Changes to a minibinder against an F420-dependent oxidoreductase

The target is a TIGR03618 family F420-dependent PPOX class oxidoreductase from a Dehalococcoidia bacterium.

Target sequence: MAELSEDARHLLEEPNLASFVTLMKDGTPHVTPTWVDHDGTHVLINTVVGHQKALNVERNKHVAVMVMDRSNGGRYVQVRGRVVEIIGGQVAFDSIEKLSQKYRGASYPRREGEERLMLKILPEHITGQGGGRGRGGSRWGQAS

Starting binder: DDDDDDDAFEAFLLDESVRRNFFRSALILLIEFSKSKKLKVNIEELKKEVQEGWDSFVKDPGYAQ

Backbone model:
């Protein structure tokens, strides 16, 4: 189990685009840009019931996320981990609303019948540059 | 009259550096994650996956997630 450093949490709080990787049924990877958040311990990703990433994580909990500073490509964090909780309902909707405000500065226009899921990702391996230590002594970049 | 507020977020996504950073980071992540799971890597298929993910996202970023 790895912990998010303060610098990693800042990267996740800032409006930087994330890359989110999940596994298809045949074991090949699927990737999209996503908005991202955290709760201090978990990386938080929001998706829609029935979308490919939602189907993938229902089947296989192993995922990866990379967040790169939008203004400095040398500042980034890469997280490999597992989806440990999938939360729907009002919690998931509040999450996408918060993300919409963070990235667009506007409320999220929910489509009729749209059901949201908040994925809680527990980090297992963290690497990056400008960040702190990840699990078990991994270090990158400006550790000193 | 123009609605400049609607264009600000689209302008961010059209910034070539934003797209380039996503492509670089996504491809790196795909390769590293694939290696960690001992998956076969086909670079052209990975590039196609990244492009499709980007194209879908920029059309409707909130819903595409």
């Amino acid at each position: 189990m790895a912990e998010l450093s303060e610098d990693a949490r800042h990267l996740l709080e800032e409006p930087n685009l994330a890359s989110f990787v999940t596994l298809m049924k045949d074991g090949t990877p699927h990737v999209t840009p996503t908005w991202v958040d955290h709760d201090g311990t978990h990386v938080l990703i929001n998706t829609v019931v029935g979308h490919q990433k939602a189907l993938n994580v229902e089947r296989n909990k192993h995922v990866a996320v990379m967040v790169m500073d939008r203004s400095n490509g040398g500042r980034y964090v890469q997280v490999r981990g597992r989806v440990v909780e999938i939360i729907g309902g009002q919690v998931a909707f509040d999450s996408i609303e918060k993300l919409s405000q963070k990235y667009r500065g506007a409320s999220y226009p929910r489509r009729e019948g749209e059901e949201r899921l908040m994925l809680k990702i527990l980090p297992e391996h963290i690497t990056g540059q400008g960040g702190g230590r990840g699990r078990g002594g991994s270090r990158w970049g400006q550790a000193s | 009259d123009d609605d400049d507020d609607d264009d600000a977020f689209e302008a961010f996504l059209l910034d070539e550096s934003v797209r380039r950073n996503f492509f670089r980071s996504a491809l790196i992540l795909l390769i590293e994650f694939s290696k960690s799971k001992k998956l076969k890597v086909n670079i052209e298929e990975l590039k196609k996956e990244v492009q499709e993910g980007w194209d879908s996202f920029v059309k409707d970023p909130g819903y595409a997630q």

All structures here were computed, and every statement about binding is a prediction from a modeled interface, not a measurement.

1. The first mutant was p.Phe9Tyr/p.Ile28Met. Phe9, in binder helix 1, lay against target Trp35, Tyr103 and Arg104, while Ile28, in helix 2, grazed target Gln78. Predicted affinity rose, and this became the parent. Tyr9 kept the ring packing and added a hydrogen bond to Trp35, and the flexible Met28 reached target Met66 and Tyr76. Either gain could have been responsible.

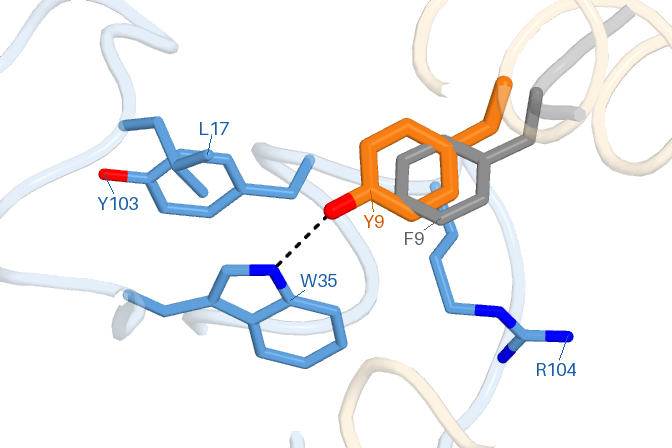
The p.Phe9Tyr change near target Trp35, Tyr103 and Arg104, with the old side chain gray, the new one orange and target residues blue. In every panel, a dashed line is a polar contact in that particular model; only those that persist from model to model count as bonds in the text.

2. In p.Asp5Tyr/p.Leu29Phe/p.Tyr63Ser/p.Gln65His, Asp5 had touched target Gly105, and Leu29 a strand surface including target Val21 and Met66. In the binder's tail, Tyr63 had met target Arg111, and Gln65 had bonded through its backbone to target Thr47, His51 and Lys53. Predicted affinity held steady, and the parent stayed. Phe29 kept most of leucine's contacts and Ser63 hydrogen-bonded to target Tyr108, Glu114 and Arg116, but binder Ser25 lost its bond to target Ser19. Gains and losses may have canceled.

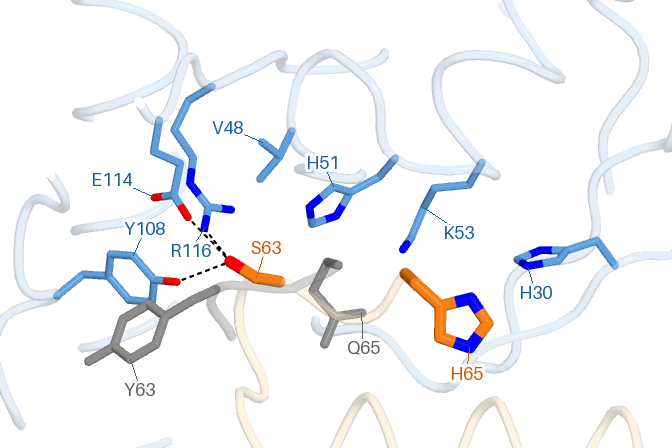
The p.Gln65His/p.Tyr63Ser changes near target His51, Lys53, Tyr108, Glu114 and Arg116, with the old binder laid onto the new pose.

3. The change p.Trp54Ile replaced a helix 3 ring that rested on target Leu17 and Pro33. By the model, this mutant was far less likely to bind. Ile54 scarcely reached Pro33, and binder Tyr9 lost its packing against target Trp35. The broad indole probably filled a space that a short, branched side chain could not.

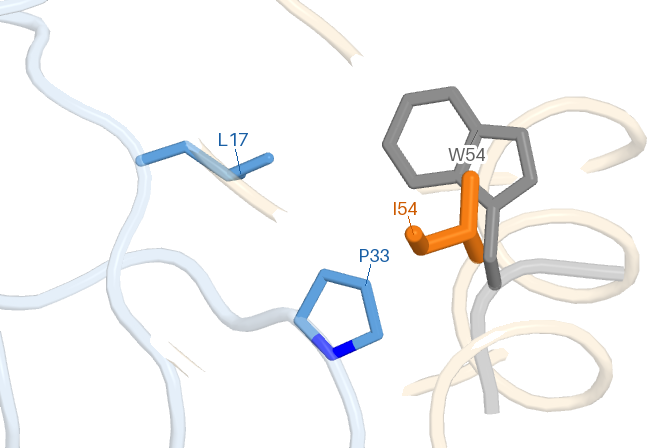
The p.Trp54Ile change beside target Leu17 and Pro33.

4. Next came p.Tyr9Phe/p.Leu29Pro. Tyr9 had hydrogen-bonded to target Trp35, and Leu29 had covered target Ser19, Val21, Ala64, Val65, Met66 and Gln78. Predicted affinity fell sharply. Phe9 kept its packing without the bond, and the new proline touched only Met66. Proline lacks the amide hydrogen a helix needs, so strain in helix 2 was the likelier cause, though it was not tested alone.

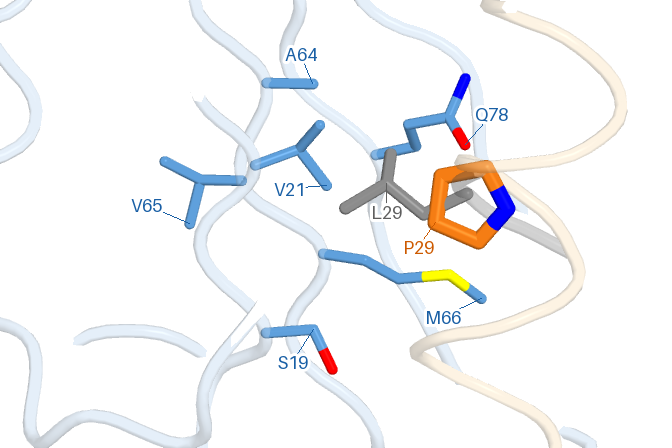
The p.Leu29Pro change facing target Ser19, Val21, Ala64, Val65, Met66 and Gln78.

5. Both changes in p.Leu30Phe/p.Glu32Thr lay in helix 2, where Leu30 contacted target Pro29 and Val31, and Glu32 brushed target Gln78 and Arg80. The mutant was about as likely to bind as the parent, by the model, and was not kept. Thr32 gained a hydrogen bond to Gln78 while Phe30 let go of Val31, perhaps an even trade.

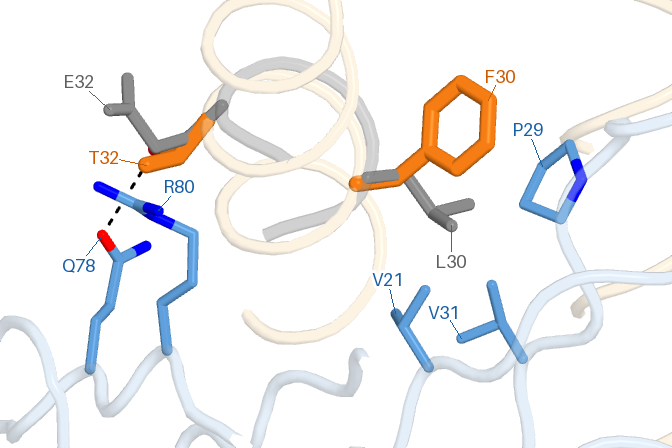
The p.Leu30Phe/p.Glu32Thr changes near target Pro29, Val31, Gln78 and Arg80.

6. In helix 3, p.Leu46Gln/p.Phe57Ile altered a leucine that skimmed target Pro29 and a ring that lay on target Leu17 and Pro33. Predicted affinity fell. Gln46 settled against Pro29, and Ile57 retained Pro33 but not Leu17. Uncovering Leu17 may have mattered, or the polar glutamine may have disturbed the binder's own packing.

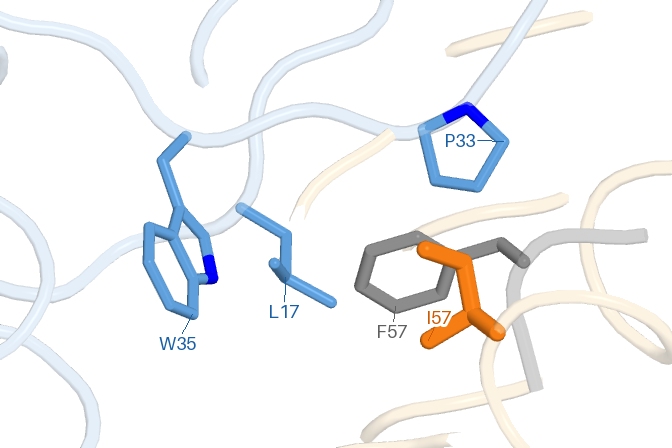
The p.Phe57Ile change near target Leu17, Pro33 and Trp35.

7. With p.Glu32Ser/p.Gln65Ser, serines replaced the glutamate at the edge of target Gln78 and Arg80 and the terminal glutamine, which lay on target Thr34 and made backbone bonds around target His51. By the model, binding became more likely, making this the parent. Ser32 hydrogen-bonded to Gln78, and Ser65 kept a backbone bond to target Lys53. Binder Ala26 and Tyr63 gained bonds to target Ser19 and His51, respectively. Similar bonds had formed in mutant 5 without net benefit, so they were not a full explanation.

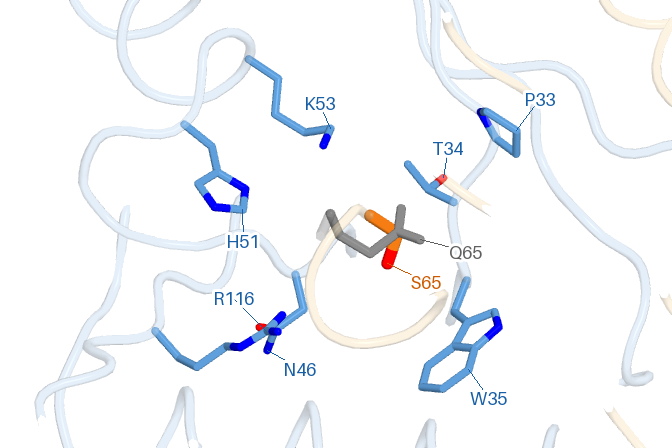
The p.Gln65Ser change among target Thr34, Trp35, His51 and Lys53.

8. The pair p.Tyr9Phe/p.Ser65Glu removed the hydroxyl bonded to target Trp35 and changed the serine whose backbone held target Lys53. Predicted affinity was essentially unchanged, and the parent remained. Phe9 kept its packing and added target Leu17, while Glu65 met target His51 and made backbone bonds with target Gln52 and Lys53. The hydroxyl seemed dispensable here, which pointed further toward proline as the trouble in mutant 4.

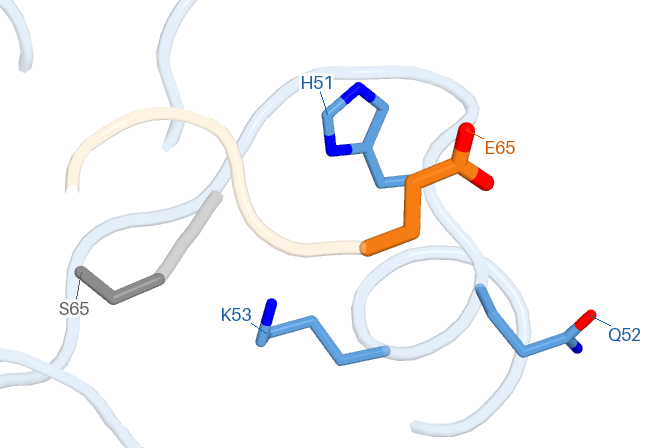
The p.Ser65Glu change beside target His51, Gln52 and Lys53, with the old binder laid onto the new pose.

9. In the loop after helix 2, p.Leu39Asn replaced a residue in only light contact with target Gly27 and Pro29. The model made this mutant less likely to bind. Asn39 found no lasting partner, and binder Tyr9 no longer packed against target Trp35. Such a slight lost contact explained little; the leucine may also have steadied the binder's fold.

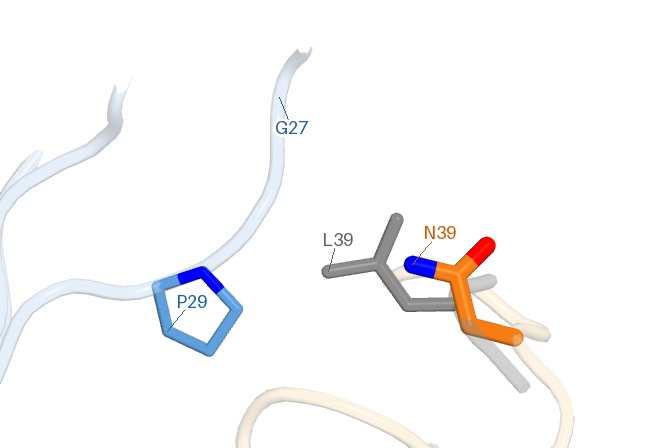
The p.Leu39Asn change near target Gly27 and Pro29.

10. Before p.Asp6Ser/p.Ser34Asp, Asp6 in helix 1 formed a salt bridge with target Arg104, and Ser34 in helix 2 just reached target Pro29. Predicted affinity dropped. Ser6 barely met the arginine, and Asp34 had no stable contact. Losing the charge pair was a plausible cause, although an aspartate within a helix could also have carried a cost.

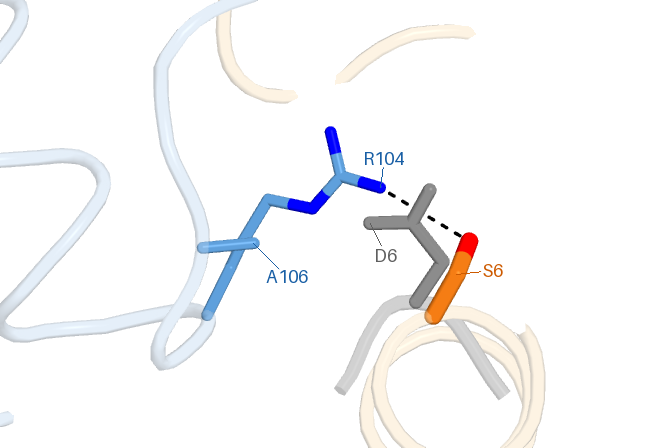
The p.Asp6Ser change near target Arg104 and Ala106.

11. The mutant p.Phe12Ile/p.Arg24Met/p.Lys37Phe/p.Val50Phe touched all three helices. Phe12 had leaned on target Arg70 and Arg24 on target Met68, while Lys37 and Val50 had grazed target His62 and Val31, respectively. It was less likely to bind, by the model. Ile12 hardly reached Arg70, Met24 and Phe37 made no persistent contact, and Phe50 added nothing. The new hydrophobic side chains apparently found little to cover, though none could be blamed individually.

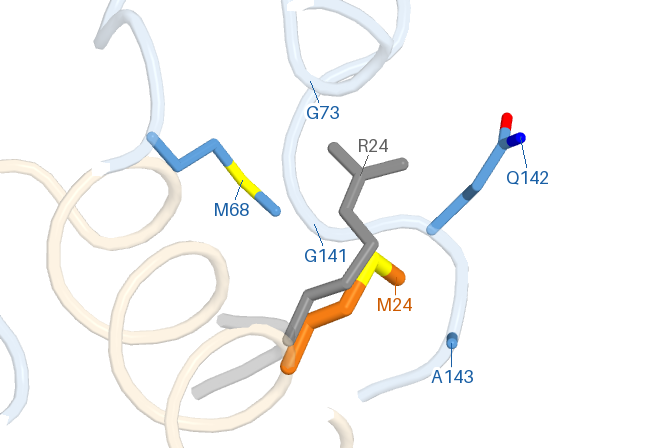
The p.Arg24Met change near target Met68 and Gly73.

12. On its own, p.Glu49Ile replaced a helix 3 glutamate at the fringe of target Pro29 and Val31. Up went the predicted affinity, and the change was carried forward. Ile49 packed against Pro29, and binder Lys37 now hydrogen-bonded to target His62. A hydrocarbon side chain probably suited the nonpolar proline ring better than a carboxylate, which is costly to strip of water.

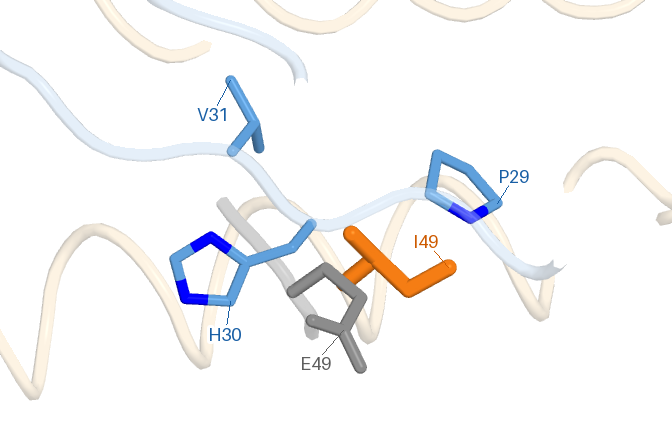
The p.Glu49Ile change beside target Pro29, His30 and Val31.

13. The change p.Phe12Trp enlarged the helix 1 ring resting on target Arg70. Predicted affinity neither rose nor fell appreciably, so the parent stood. Trp12 touched target Leu17 as well as Arg70, while binder Asn21 lost its bond to the Arg70 backbone. Either aromatic ring seemed adequate here.

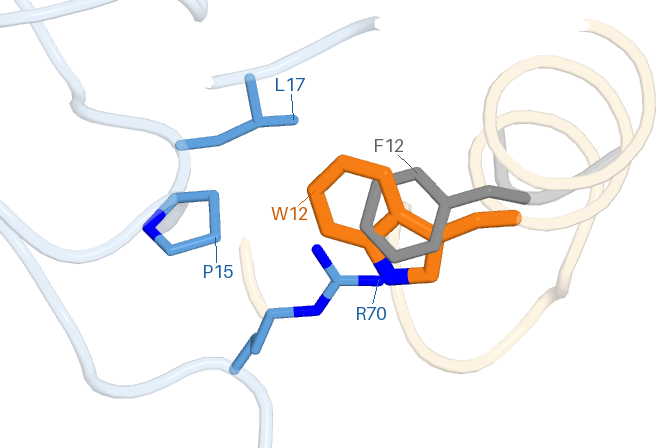
The p.Phe12Trp change near target Pro15, Leu17 and Arg70.

14. In p.Asp6Ser/p.Lys37Gly, the residues replaced were the salt-bridge partner of target Arg104 and the lysine bonded to target His62. Binding became less likely, by the model. Neither new residue held on to the target, and binder Ser36 slipped off target Arg80. The result echoed mutant 10, but glycine could also have loosened the end of helix 2.

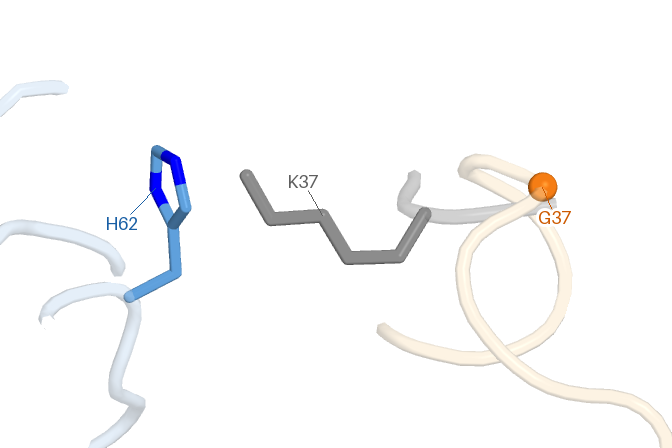
The p.Lys37Gly change beside target His62.

15. Then came p.Phe12Trp/p.Phe23Glu/p.Leu29Ala/p.Phe57Ile. Phe12 had lain on target Arg70, Phe23 had lacked a steady partner, Leu29 had spanned the target strands around Val21 and Met66, and Phe57 had covered target Leu17 and Pro33. Predicted affinity rose, giving a new parent. Ala29 touched only Met66, Ile57 only Pro33, and Glu23 nothing consistently, while Trp12 and binder Leu13 met Leu17. The contacts did not readily explain the gain. Helix 1 may have supplied the cover for Leu17 that mutant 6 lacked, and alanine, unlike proline, favors a helix.

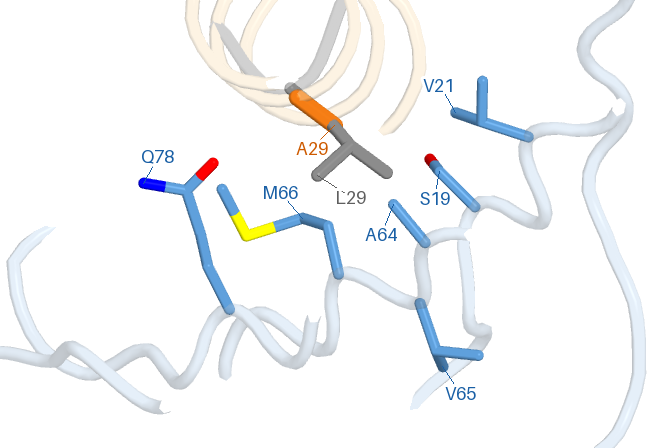
The p.Leu29Ala change facing target Ser19, Val21, Ala64, Val65, Met66 and Gln78.

16. Within helix 2, p.Val18Ile/p.Phe33Leu changed a valine that brushed target Leu17 and a ring seated among target Val21, Leu23, His62, Val63, Ala64 and Arg80. This mutant was less likely to bind, by the model. Ile18 gained target Arg70, but Leu33 fell short of His62 and Arg80. Leucine probably left the site underfilled, lacking a flat face for those side chains.

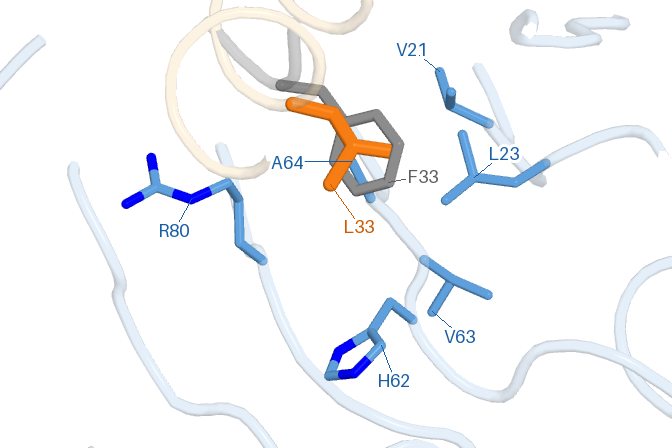
The p.Phe33Leu change among target Val21, Leu23, His62, Val63, Ala64 and Arg80.

17. In p.Lys37Arg/p.Val41Phe, Lys37 had bonded to target His62, and Val41, in the following loop, had skimmed target Pro29. Predicted affinity stayed level, and the parent was retained. Arg37 reproduced lysine's contacts, as another long hydrogen-bond donor might. Phe41 packed on Pro29, possibly offset by binder Leu39 leaving target Leu23.

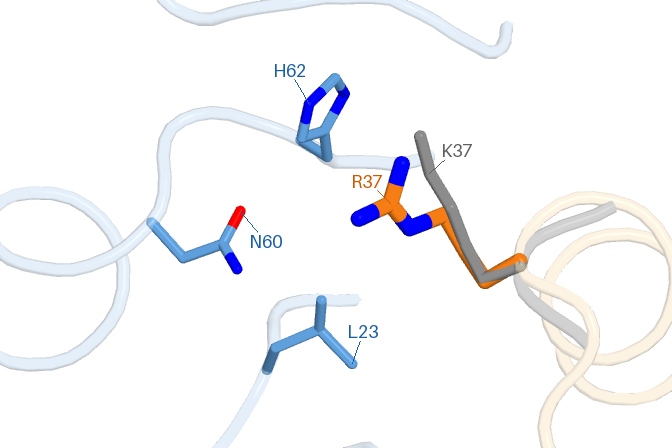
The p.Lys37Arg change near target Leu23, Asn60 and His62.

18. In p.Asp6Glu/p.Tyr9Asn/p.Ser32Ala/p.Ser34Glu, Asp6 had paired with target Arg104, Tyr9 had lain against target Trp35, Tyr103 and Arg104, and the serines had lightly touched target Gln78 and Pro29. Predicted affinity fell steeply. Glu6 made no salt bridge despite its charge, Asn9 kept only Arg104, and Ala32 and Glu34 stayed marginal. Binder Trp12 and Leu13 also lost contacts, suggesting that helix 1 had lost its footing.

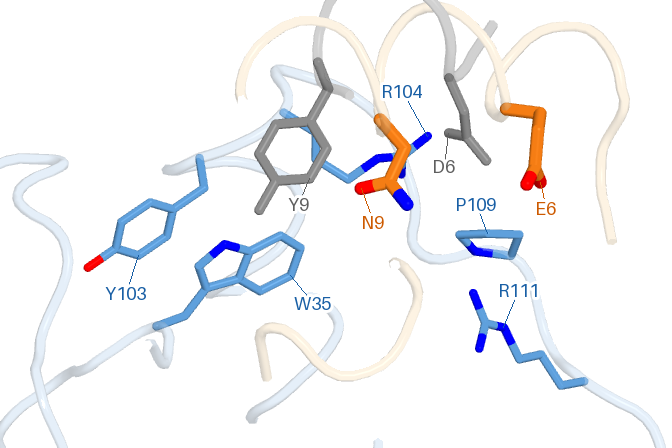
The p.Tyr9Asn/p.Asp6Glu changes near target Trp35, Tyr103 and Arg104.

The best design was mutant 15, which also carried the changes from mutants 1, 7 and 12. By the model, it was far more likely to bind than the starting binder, and its predicted interface was a confident one.

Final binder: DDDDDDDAYEAWLLDESVRRNFERSALMALISFSKSKKLKVNIEELKKIVQEGWDSIVKDPGYAS

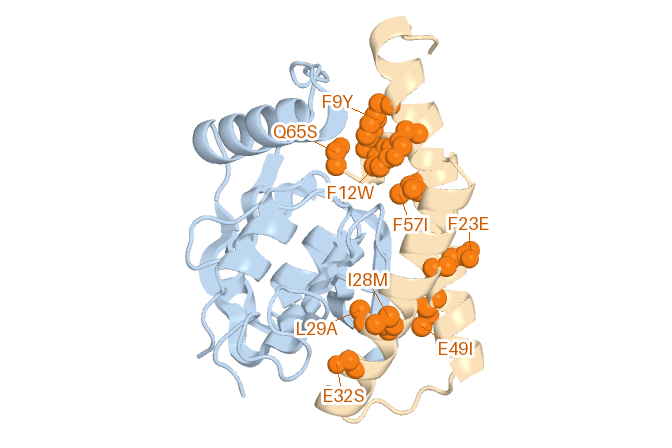
The whole final complex, with the target pale blue, the binder pale orange and side chains that differ from the start as orange spheres.

The predictions favored large rings at three binder positions: tyrosine or phenylalanine at 9 against target Trp35, Tyr103 and Arg104, phenylalanine at 33 between target Val21, His62 and Arg80, and tryptophan at 54 on target Pro33. They also favored nonpolar residues near target Pro29, namely binder Ile49 and Leu39. Only the preferences at 39, 49 and 54 rested on single changes.

Among the binder's polar residues, the better-predicted designs kept Asp6 for target Arg104 and lysine or arginine at 37 for target His62. Binder Met28 lay on target Met66 and Tyr76, position 12 accepted either phenylalanine or tryptophan, and the tail, bonding largely through its backbone, tolerated several side chains. Positions 29 and 57 could be made smaller in the right company. The predictions argued against shrinking the three main rings, putting proline in helix 2, replacing Asp6 even with glutamate, and adding hydrophobic bulk where the target offered nothing to cover.